# Residue Replacements in a Nanobody Against an Excisionase-Family DNA-Binding Domain

## The target and its site

The target is a DNA-binding domain-containing protein of the excisionase family from Micromonosporaceae, and the chain modelled here may be one domain of a longer protein. The binder is a nanobody, a single antibody domain that meets its target mainly through three loops, CDR1 to CDR3. The structures and the binding effects discussed below are all computed, not measured, and should be read as predictions. Both chains are numbered sequentially from their first residue, so nanobody positions do not follow an antibody numbering scheme.

Target sequence: MKTDRPAGHPQRFYTVAEAAQLLRTCDMTLYRSIRAGEFPAIRIRGRYVVPAKAIDAMEAEALTNGLVDVADYCPRSVA

Starting nanobody sequence: QVQLQESGGGLVQPGGSLRLSCAASGTFRKDSLLGWYRQAPGKERELVASITGGGDTVYAESVEGRFTISRDNVKNTLYLQMNSLKPEDTAMYYCRDFFRKSWGQGTQVTVSS

A model of the two together, with the target as the first chain:
């Protein structure tokens, strides 16, 4: 009932924090990439959200090309 | 090294339509993540729409239902069909291949009553 559209793919969105965890980086690094137009995000109610399918595409490109999957320094990751 | 060339902008009345095109100096990869951004004077650049190699699309809230992103693998061209245009859609529109490092020159869309 909640997803009764045929073949439709409701685009799942992640918060910046959720997307950063999935990509093994920190919020600050991802936010800067989004602001620079280097990572796809849209605004919903003034907040950035990241399309899940875009994350999948970016992850596949990084793994396929051996791009850096390095967790950037994040001073706020100390807890 | 790869340049993106946007075209199809212009002056249009509210409620009108335009179709933007984007070509690269090389070919788009079939699996590339592509998108359109826009920037109005005094505002931040924002993502308008994106499309995956598999054809999955996403749209900004402000354009959903009015704009359609598509790609033509034969012509190696990214498109943005813009319908029901509003004055707030006035901006410079930029094509983006998320795996490249540069921006194109953009194409101006002006919607004036």

The site on the target combines three surfaces. A loop running from Gly37 to Ala41 presents backbone groups alongside Glu38, Phe39 and Pro40. Next to it, helical residues Ala54, Ala57 and Met58 form a greasy patch, bordered by the charged side chains of Lys53 and Glu61. Strand residues Phe13, Ile42 and Ile44 extend the surface on the other side.

In the starting model, Leu33 of CDR1 sits on Pro40, Ala54 and Met58, while Arg29 forms a salt bridge with the target's Glu61. CDR2 places Asp56 against Lys53 and Val58 against Gln11, Phe13 and Pro51. In CDR3, the Arg96 side chain hydrogen-bonds to the backbone of Gly37, Phe98 covers Glu38, Phe39 and Pro40, and Phe99 lies on Ala57, Met58 and Glu61. Framework residues, notably Leu47, complete the contact. This design is the first reference.

## Round 1: tyrosine in place of Val58, arginine in place of Tyr59, tyrosine in place of Phe98, arginine in place of Phe99

Predicted affinity is much lower with these four replacements together, and the reference stays as it is. The model gives no reliable placement for the new side chains. In the reference, Val58, Phe98 and Phe99 all make hydrophobic contacts, whereas Tyr59 only grazes Ile42. Changing three contacting residues at once plausibly disrupts the packing, but the round cannot say which replacement matters most.

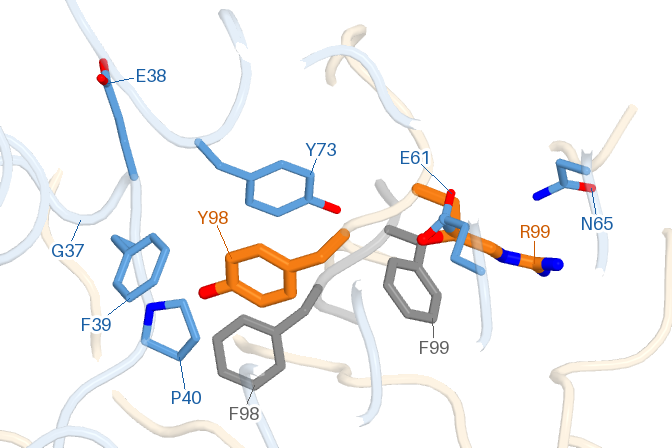
Tyrosine in place of Phe98 and arginine in place of Phe99, with the old side chains in gray, the new ones in orange and target residues including Glu38, Phe39, Pro40 and Glu61 in blue. These views use one predicted model apiece and draw its polar contacts as dashes; the text follows the consensus of the predictions, so the two can differ.

## Round 2: glycine in place of Asp56, arginine in place of Tyr59, tyrosine in place of Arg96, leucine in place of Phe98

This combination is predicted to be strongly deleterious, so the reference is again retained. Asp56 pairs with Lys53 in the reference, Arg96 holds the Gly37 backbone, and Phe98 covers the loop beside it. The new complex is too uncertain for replacement contacts to be read. Losing the arginine and the aromatic ring from CDR3 may both contribute, though the four effects cannot be separated.

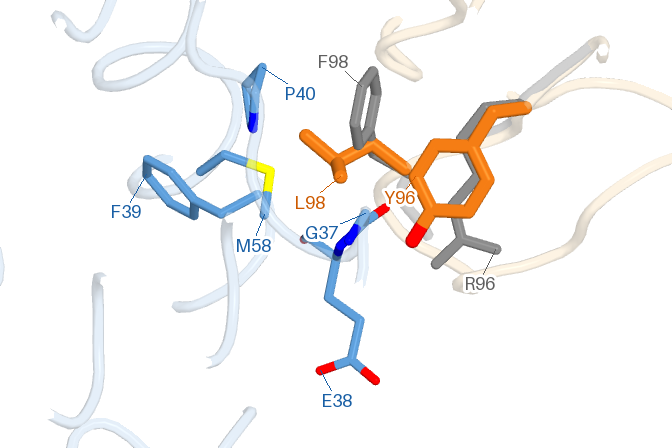
Leucine in place of Phe98 and tyrosine in place of Arg96, laid onto the earlier design's pose near Gly37, Glu38, Phe39, Pro40 and Met58.

## Round 3: tryptophan in place of Tyr59

The single replacement is predicted to be beneficial, and the design carrying Trp59 becomes the reference. Position 59 lies in CDR2 at the edge of the interface. Tyrosine makes only marginal contact with Ile42, and tryptophan adds no more than a similar brush against Lys2. The larger aromatic surface may help a little, but such slight contacts do not really explain the gain.

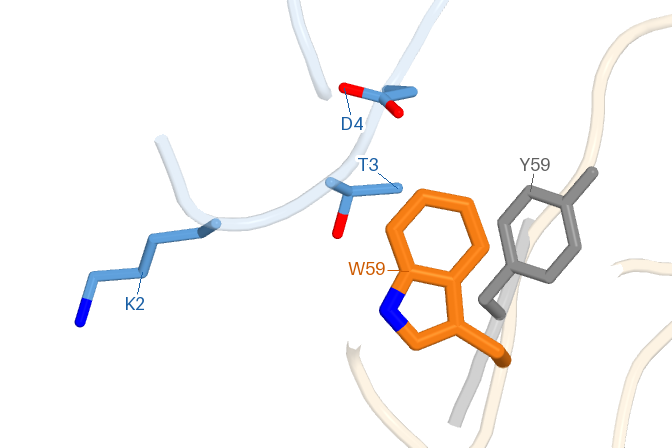
Tryptophan in place of Tyr59, shown with target residues Lys2, Thr3 and Asp4.

## Round 4: lysine in place of Arg29, phenylalanine in place of Leu33, alanine in place of Thr57, tyrosine in place of Trp59

Together these replacements bring a large predicted loss, and the reference with Trp59 stands. Arg29 bridges to the target's Glu61 and lysine would keep that positive charge. Leu33 rests on Pro40, Ala54 and Met58, where phenylalanine is bulkier. Thr57 has no lasting contact, and Trp59 has only marginal ones. Crowding at position 33 is a possible cause, but the modelled pose is unreliable and the bundle hides individual effects.

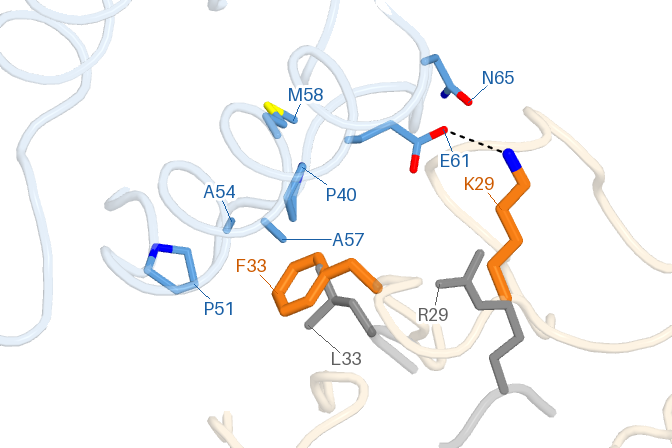
Phenylalanine in place of Leu33 and lysine in place of Arg29, near target residues Pro40, Ala54, Met58 and Glu61.

## Round 5: tryptophan in place of Phe98

Predicted affinity falls sharply, and the reference keeps Phe98. That phenylalanine, in CDR3, lies against Gly37, Glu38, Phe39 and Pro40. Tryptophan is also aromatic but larger, and the model no longer finds a dependable arrangement. The extra bulk may not be accommodated by this version of the nanobody, an inference limited to the present background.

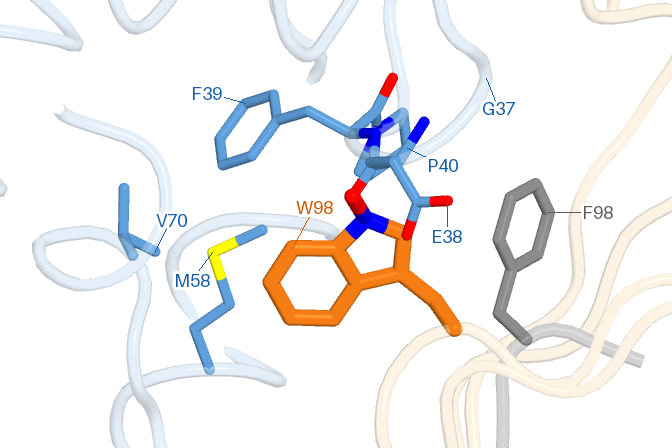
Tryptophan in place of Phe98, near target residues Gly37, Glu38, Phe39, Pro40 and Met58.

## Round 6: leucine in place of Arg96

This replacement is predicted to be strongly deleterious, and Arg96 remains in the reference. The arginine side chain hydrogen-bonds to the backbone of Gly37 on the target loop. Leucine has no polar group with which to do so, which probably accounts for at least part of the loss. No trustworthy new contact can be described.

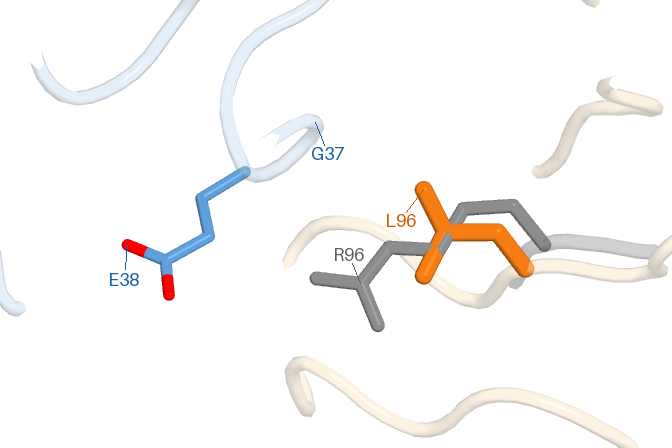
Leucine in place of Arg96, shown with target residues Gly37 and Glu38.

## Round 7: alanine in place of Phe99

The change is predicted to be neutral, so the reference is not updated. Phe99, near the tip of CDR3, lies against Glu61 and Leu63 of the target in this model. Alanine reaches the same residues only lightly. Since much of the ring's contact disappears without a clear penalty, the ring probably contributes little net binding here.

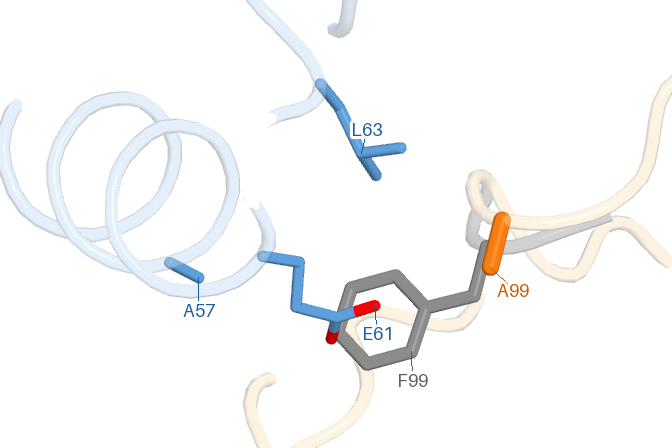
Alanine in place of Phe99, shown with target residues Ala57, Glu61 and Leu63.

## Round 8: isoleucine in place of Thr57

A large drop in predicted affinity follows, and Thr57 is kept. This CDR2 residue has no steady contact with the target, so no lost interaction accounts for the result. Isoleucine exchanges a small polar side chain for a greasier one, but the uncertain model does not show why that should be so costly.

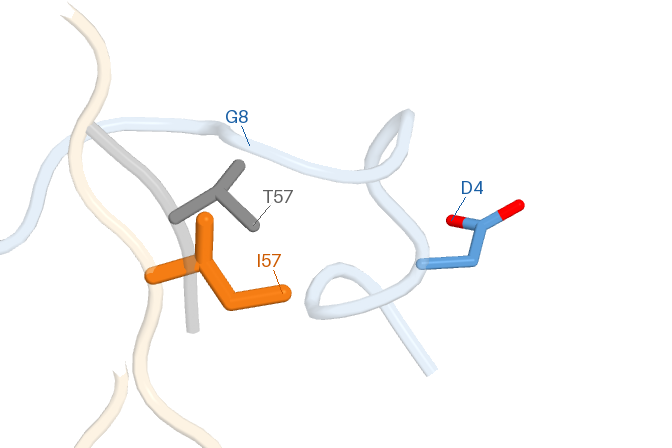
Isoleucine in place of Thr57, shown with target residues Asp4 and Gly8.

## Round 9: alanine in place of Ser32, proline in place of Thr57, tyrosine in place of Trp59, alanine in place of Phe99

The four replacements are, as a set, predicted to be beneficial, and all are carried into a new reference. Ala32 in CDR1 comes just within reach of the target's Glu61, Pro57 makes no steady contact, and Tyr59 returns to grazing Ile42. Ala99 now rests on Leu63. Elsewhere, Leu33 gains contact with Ala57, while the nanobody's own Glu61 forms a backbone-to-backbone hydrogen bond with Arg43 and lies against Ile44.

The improvement may reflect a better overall fit of the two surfaces. It cannot be assigned to any one replacement, and alanine at position 99 was neutral when tried alone in the previous reference.

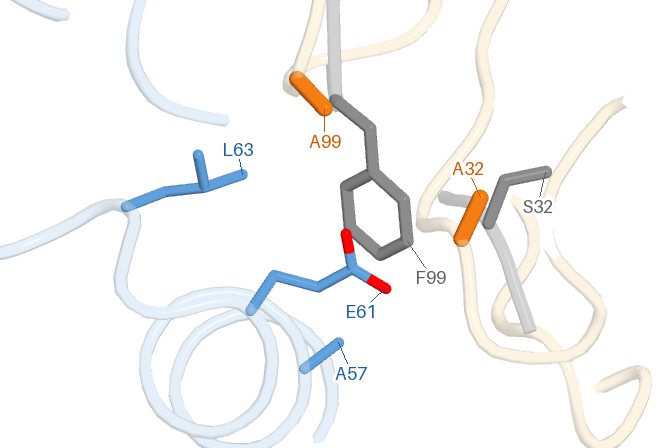
Alanine in place of Phe99 and alanine in place of Ser32, near target residues Ala57, Glu61 and Leu63.

## Round 10: tyrosine in place of Ala99

Tyrosine here is predicted to be strongly deleterious, and the reference retains Ala99. The small alanine sits against Leu63, whereas the tyrosine has no steady contact at all. Leu33 also loses its contact with Ala57. A likely reading is that this version of the interface has no good place for a large side chain with a polar hydroxyl at position 99.

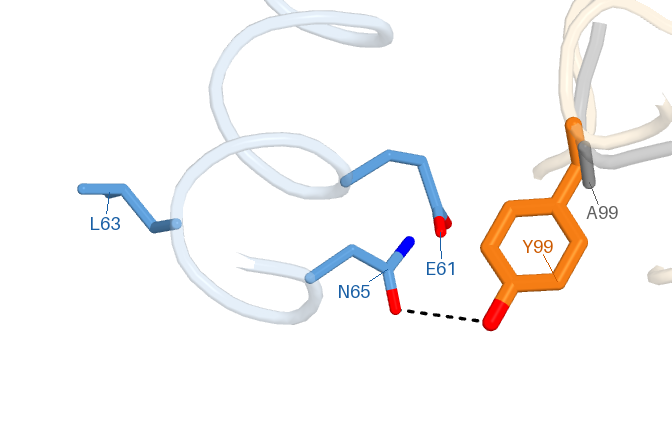
Tyrosine in place of Ala99, shown with target residues Glu61, Leu63 and Asn65.

## Round 11: asparagine in place of Asp31

Predicted affinity is essentially unchanged, and the reference stays put. Asp31 in CDR1 places a negative charge close to the target's Glu61, which is also negative. Asparagine removes that clash of charge and touches Glu61 lightly, but the backbone hydrogen bond between the nanobody's Glu61 and Arg43 disappears. The two changes may offset each other.

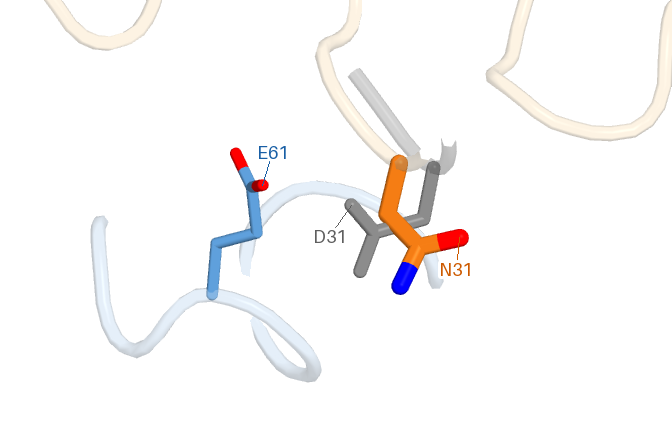
Asparagine in place of Asp31, shown with target residue Glu61.

## Round 12: serine in place of Asp31

Serine, too, is predicted to be neutral, leaving Asp31 in the reference. It replaces the unfavorable charge with a hydrogen bond to the target's Glu61 and direct contact with the same residue. That this apparently better chemistry brings no clear gain suggests that position 31 has little influence on predicted binding.

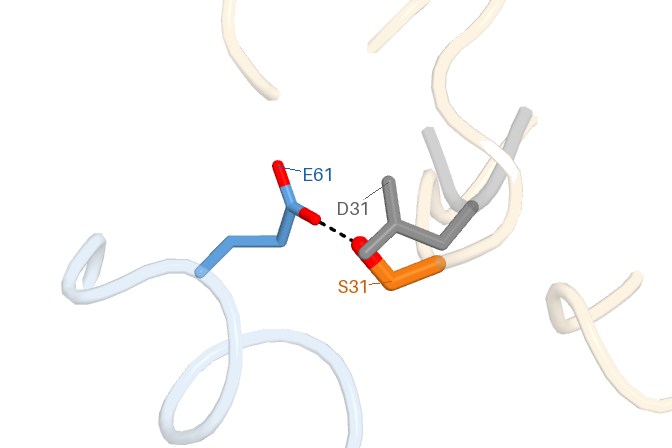
Serine in place of Asp31, shown with target residue Glu61.

## Round 13: tyrosine in place of Leu33

Predicted affinity is far lower, and Leu33 is retained. Leucine fills the hydrophobic patch made by Pro40, Ala54, Ala57 and Met58. Tyrosine keeps the first three contacts but loses Met58, and the effects spread: the nanobody's Glu61 gives up its contacts with Arg43 and Ile44, and Ala99 leaves Leu63. The larger, partly polar side chain probably suits this greasy patch less well.

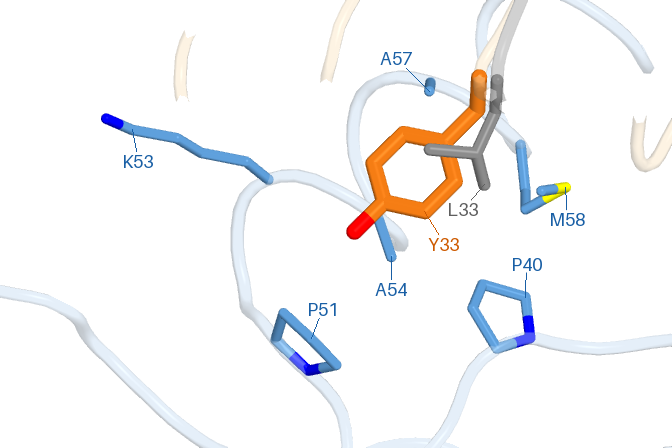
Tyrosine in place of Leu33, near target residues Pro40, Ala54, Ala57 and Met58.

## Round 14: proline in place of Asp56

Despite a marked change in chemistry, the replacement is predicted to be neutral, and the reference keeps Asp56. The aspartate lies against Lys53 and forms a salt bridge with it, while proline only skims Gln11. Val58 gains contact with Gln11, but contacts from Leu33 to Ala57, Thr52 to Lys53 and Phe98 to Met58 are lost. The salt bridge therefore seems to add little net affinity in the model.

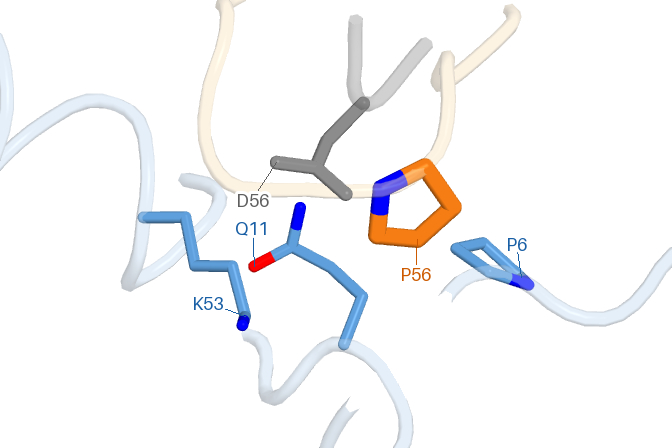
Proline in place of Asp56, shown with target residues Pro6, Gln11 and Lys53.

## Round 15: asparagine in place of Arg96

This replacement is predicted to be strongly deleterious, and Arg96 stays. Asparagine is polar but shorter and uncharged, and it makes only marginal contact with Gly37 where the arginine side chain hydrogen-bonds to the backbone. The nanobody's Arg45 gains a hydrogen bond to the backbone of Ala36, and Lys101 forms a salt bridge with Glu38. Other contacts are lost, including those of Thr52 with Lys53 and Phe98 with Met58. The new polar contacts apparently do not make up for the missing arginine.

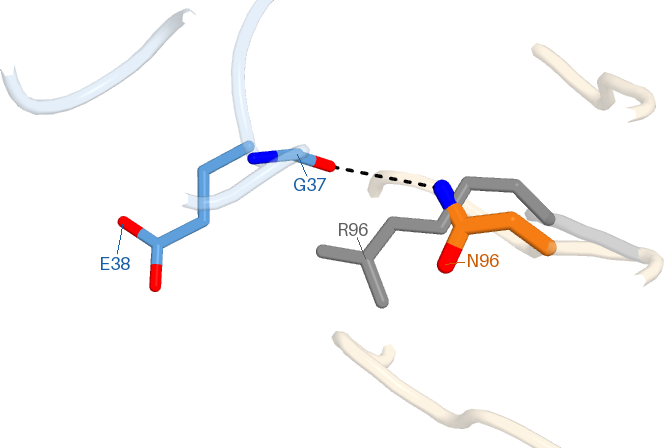
Asparagine in place of Arg96, shown with target residues Gly37 and Glu38.

## Round 16: tryptophan in place of Phe98

In the current background, tryptophan is predicted to be beneficial, and the design carrying Trp98 becomes the reference. It keeps the contacts of Phe98 with Glu38, Phe39, Pro40 and Met58, and its side chain adds a hydrogen bond to the backbone of Gly37. Arg96 also gains a salt bridge with Glu38, Val58 reaches Gln11, and Asp31 no longer lies close to the target's Glu61.

An aromatic ring that can also hydrogen-bond plausibly suits this loop. The same replacement fared far worse in round 5, when the reference had Ser32, Thr57, Trp59 and Phe99, so its effect appears to depend on the surrounding sequence. Which of those differences matters is unresolved.

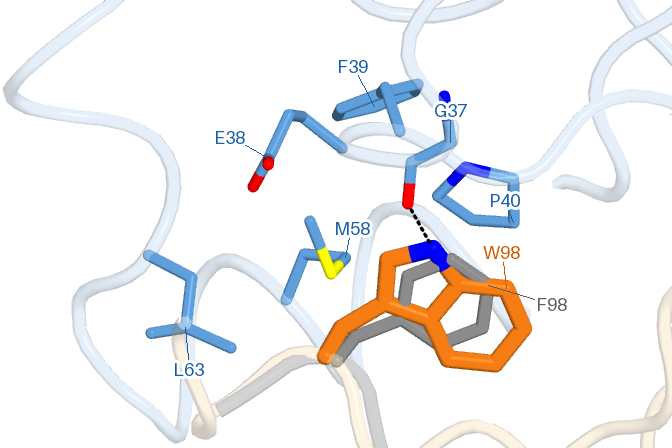
Tryptophan in place of Phe98, near target residues Gly37, Glu38, Phe39, Pro40, Met58 and Leu63.

## Round 17: asparagine in place of Tyr59

The exchange is predicted to be neutral, and Tyr59 remains in the reference. Both side chains only graze Ile42. Ala60 gains contact with Ile42, while Asp97 brings a negative charge close to the target's Glu61. With so little contact at stake, position 59 appears tolerant in this background.

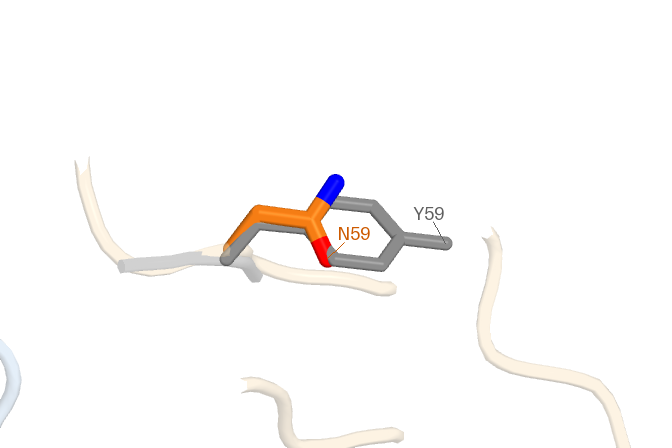
Asparagine in place of Tyr59, at a position where no target residue is close enough to be drawn.

## The final design

The best design overall is the reference set in round 16. Relative to the start, it carries alanine in place of Ser32, proline in place of Thr57, tryptophan in place of Phe98 and alanine in place of Phe99. Its predicted affinity is far higher than that of the starting nanobody, and its interface is modelled with confidence.

Final nanobody sequence: QVQLQESGGGLVQPGGSLRLSCAASGTFRKDALLGWYRQAPGKERELVASITGGGDPVYAESVEGRFTISRDNVKNTLYLQMNSLKPEDTAMYYCRDWARKSWGQGTQVTVSS

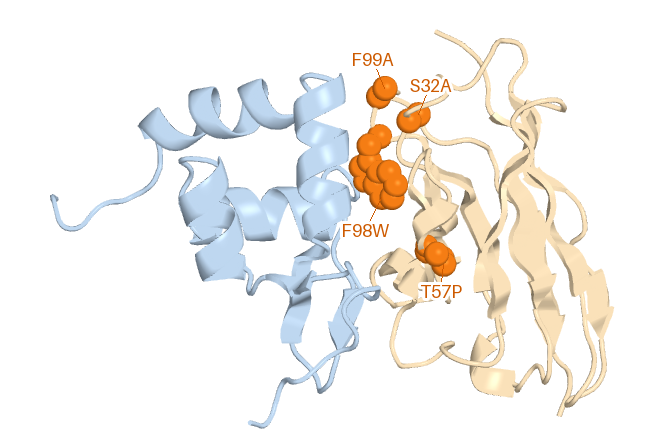
The whole final complex, with the target in pale blue, the nanobody in pale orange and the side chains that differ from the start as orange spheres.

## What this target wants from a binder

The predictions favor a binder that grips the Gly37 to Pro40 loop through CDR3 and fills the neighboring greasy patch from CDR1. Arg96 is the clearest requirement: leucine and asparagine each bring a large predicted loss, which favors a long, positively charged side chain able to hydrogen-bond to the Gly37 backbone. At position 33, the predictions favor leucine against Pro40, Ala54, Ala57 and Met58. Tyrosine is far worse there, and phenylalanine appears only in a failed combination.

Position 98 favors a large aromatic residue over the loop. Tryptophan is best in the final background but not in the earlier one, so it should be judged together with its neighbors. At position 99, a small residue is sufficient beside Leu63, and tyrosine is best avoided in the later background. Position 57 warrants caution: isoleucine is predicted to be costly although the residue makes no steady contact, and proline is supported only as part of a successful combination.

Other positions leave more freedom. Replacements of Asp31 and Asp56 are neutral even when they remove a charge clash or a salt bridge, so a gained or lost polar contact at the rim is a poor guide by itself. Position 59 tolerates asparagine in the final background, although tryptophan helped in the starting one. Arg29, Leu47, Val58 and the nanobody's Glu61 also contribute to the final modelled interface, but none is tested alone, so their individual importance remains open.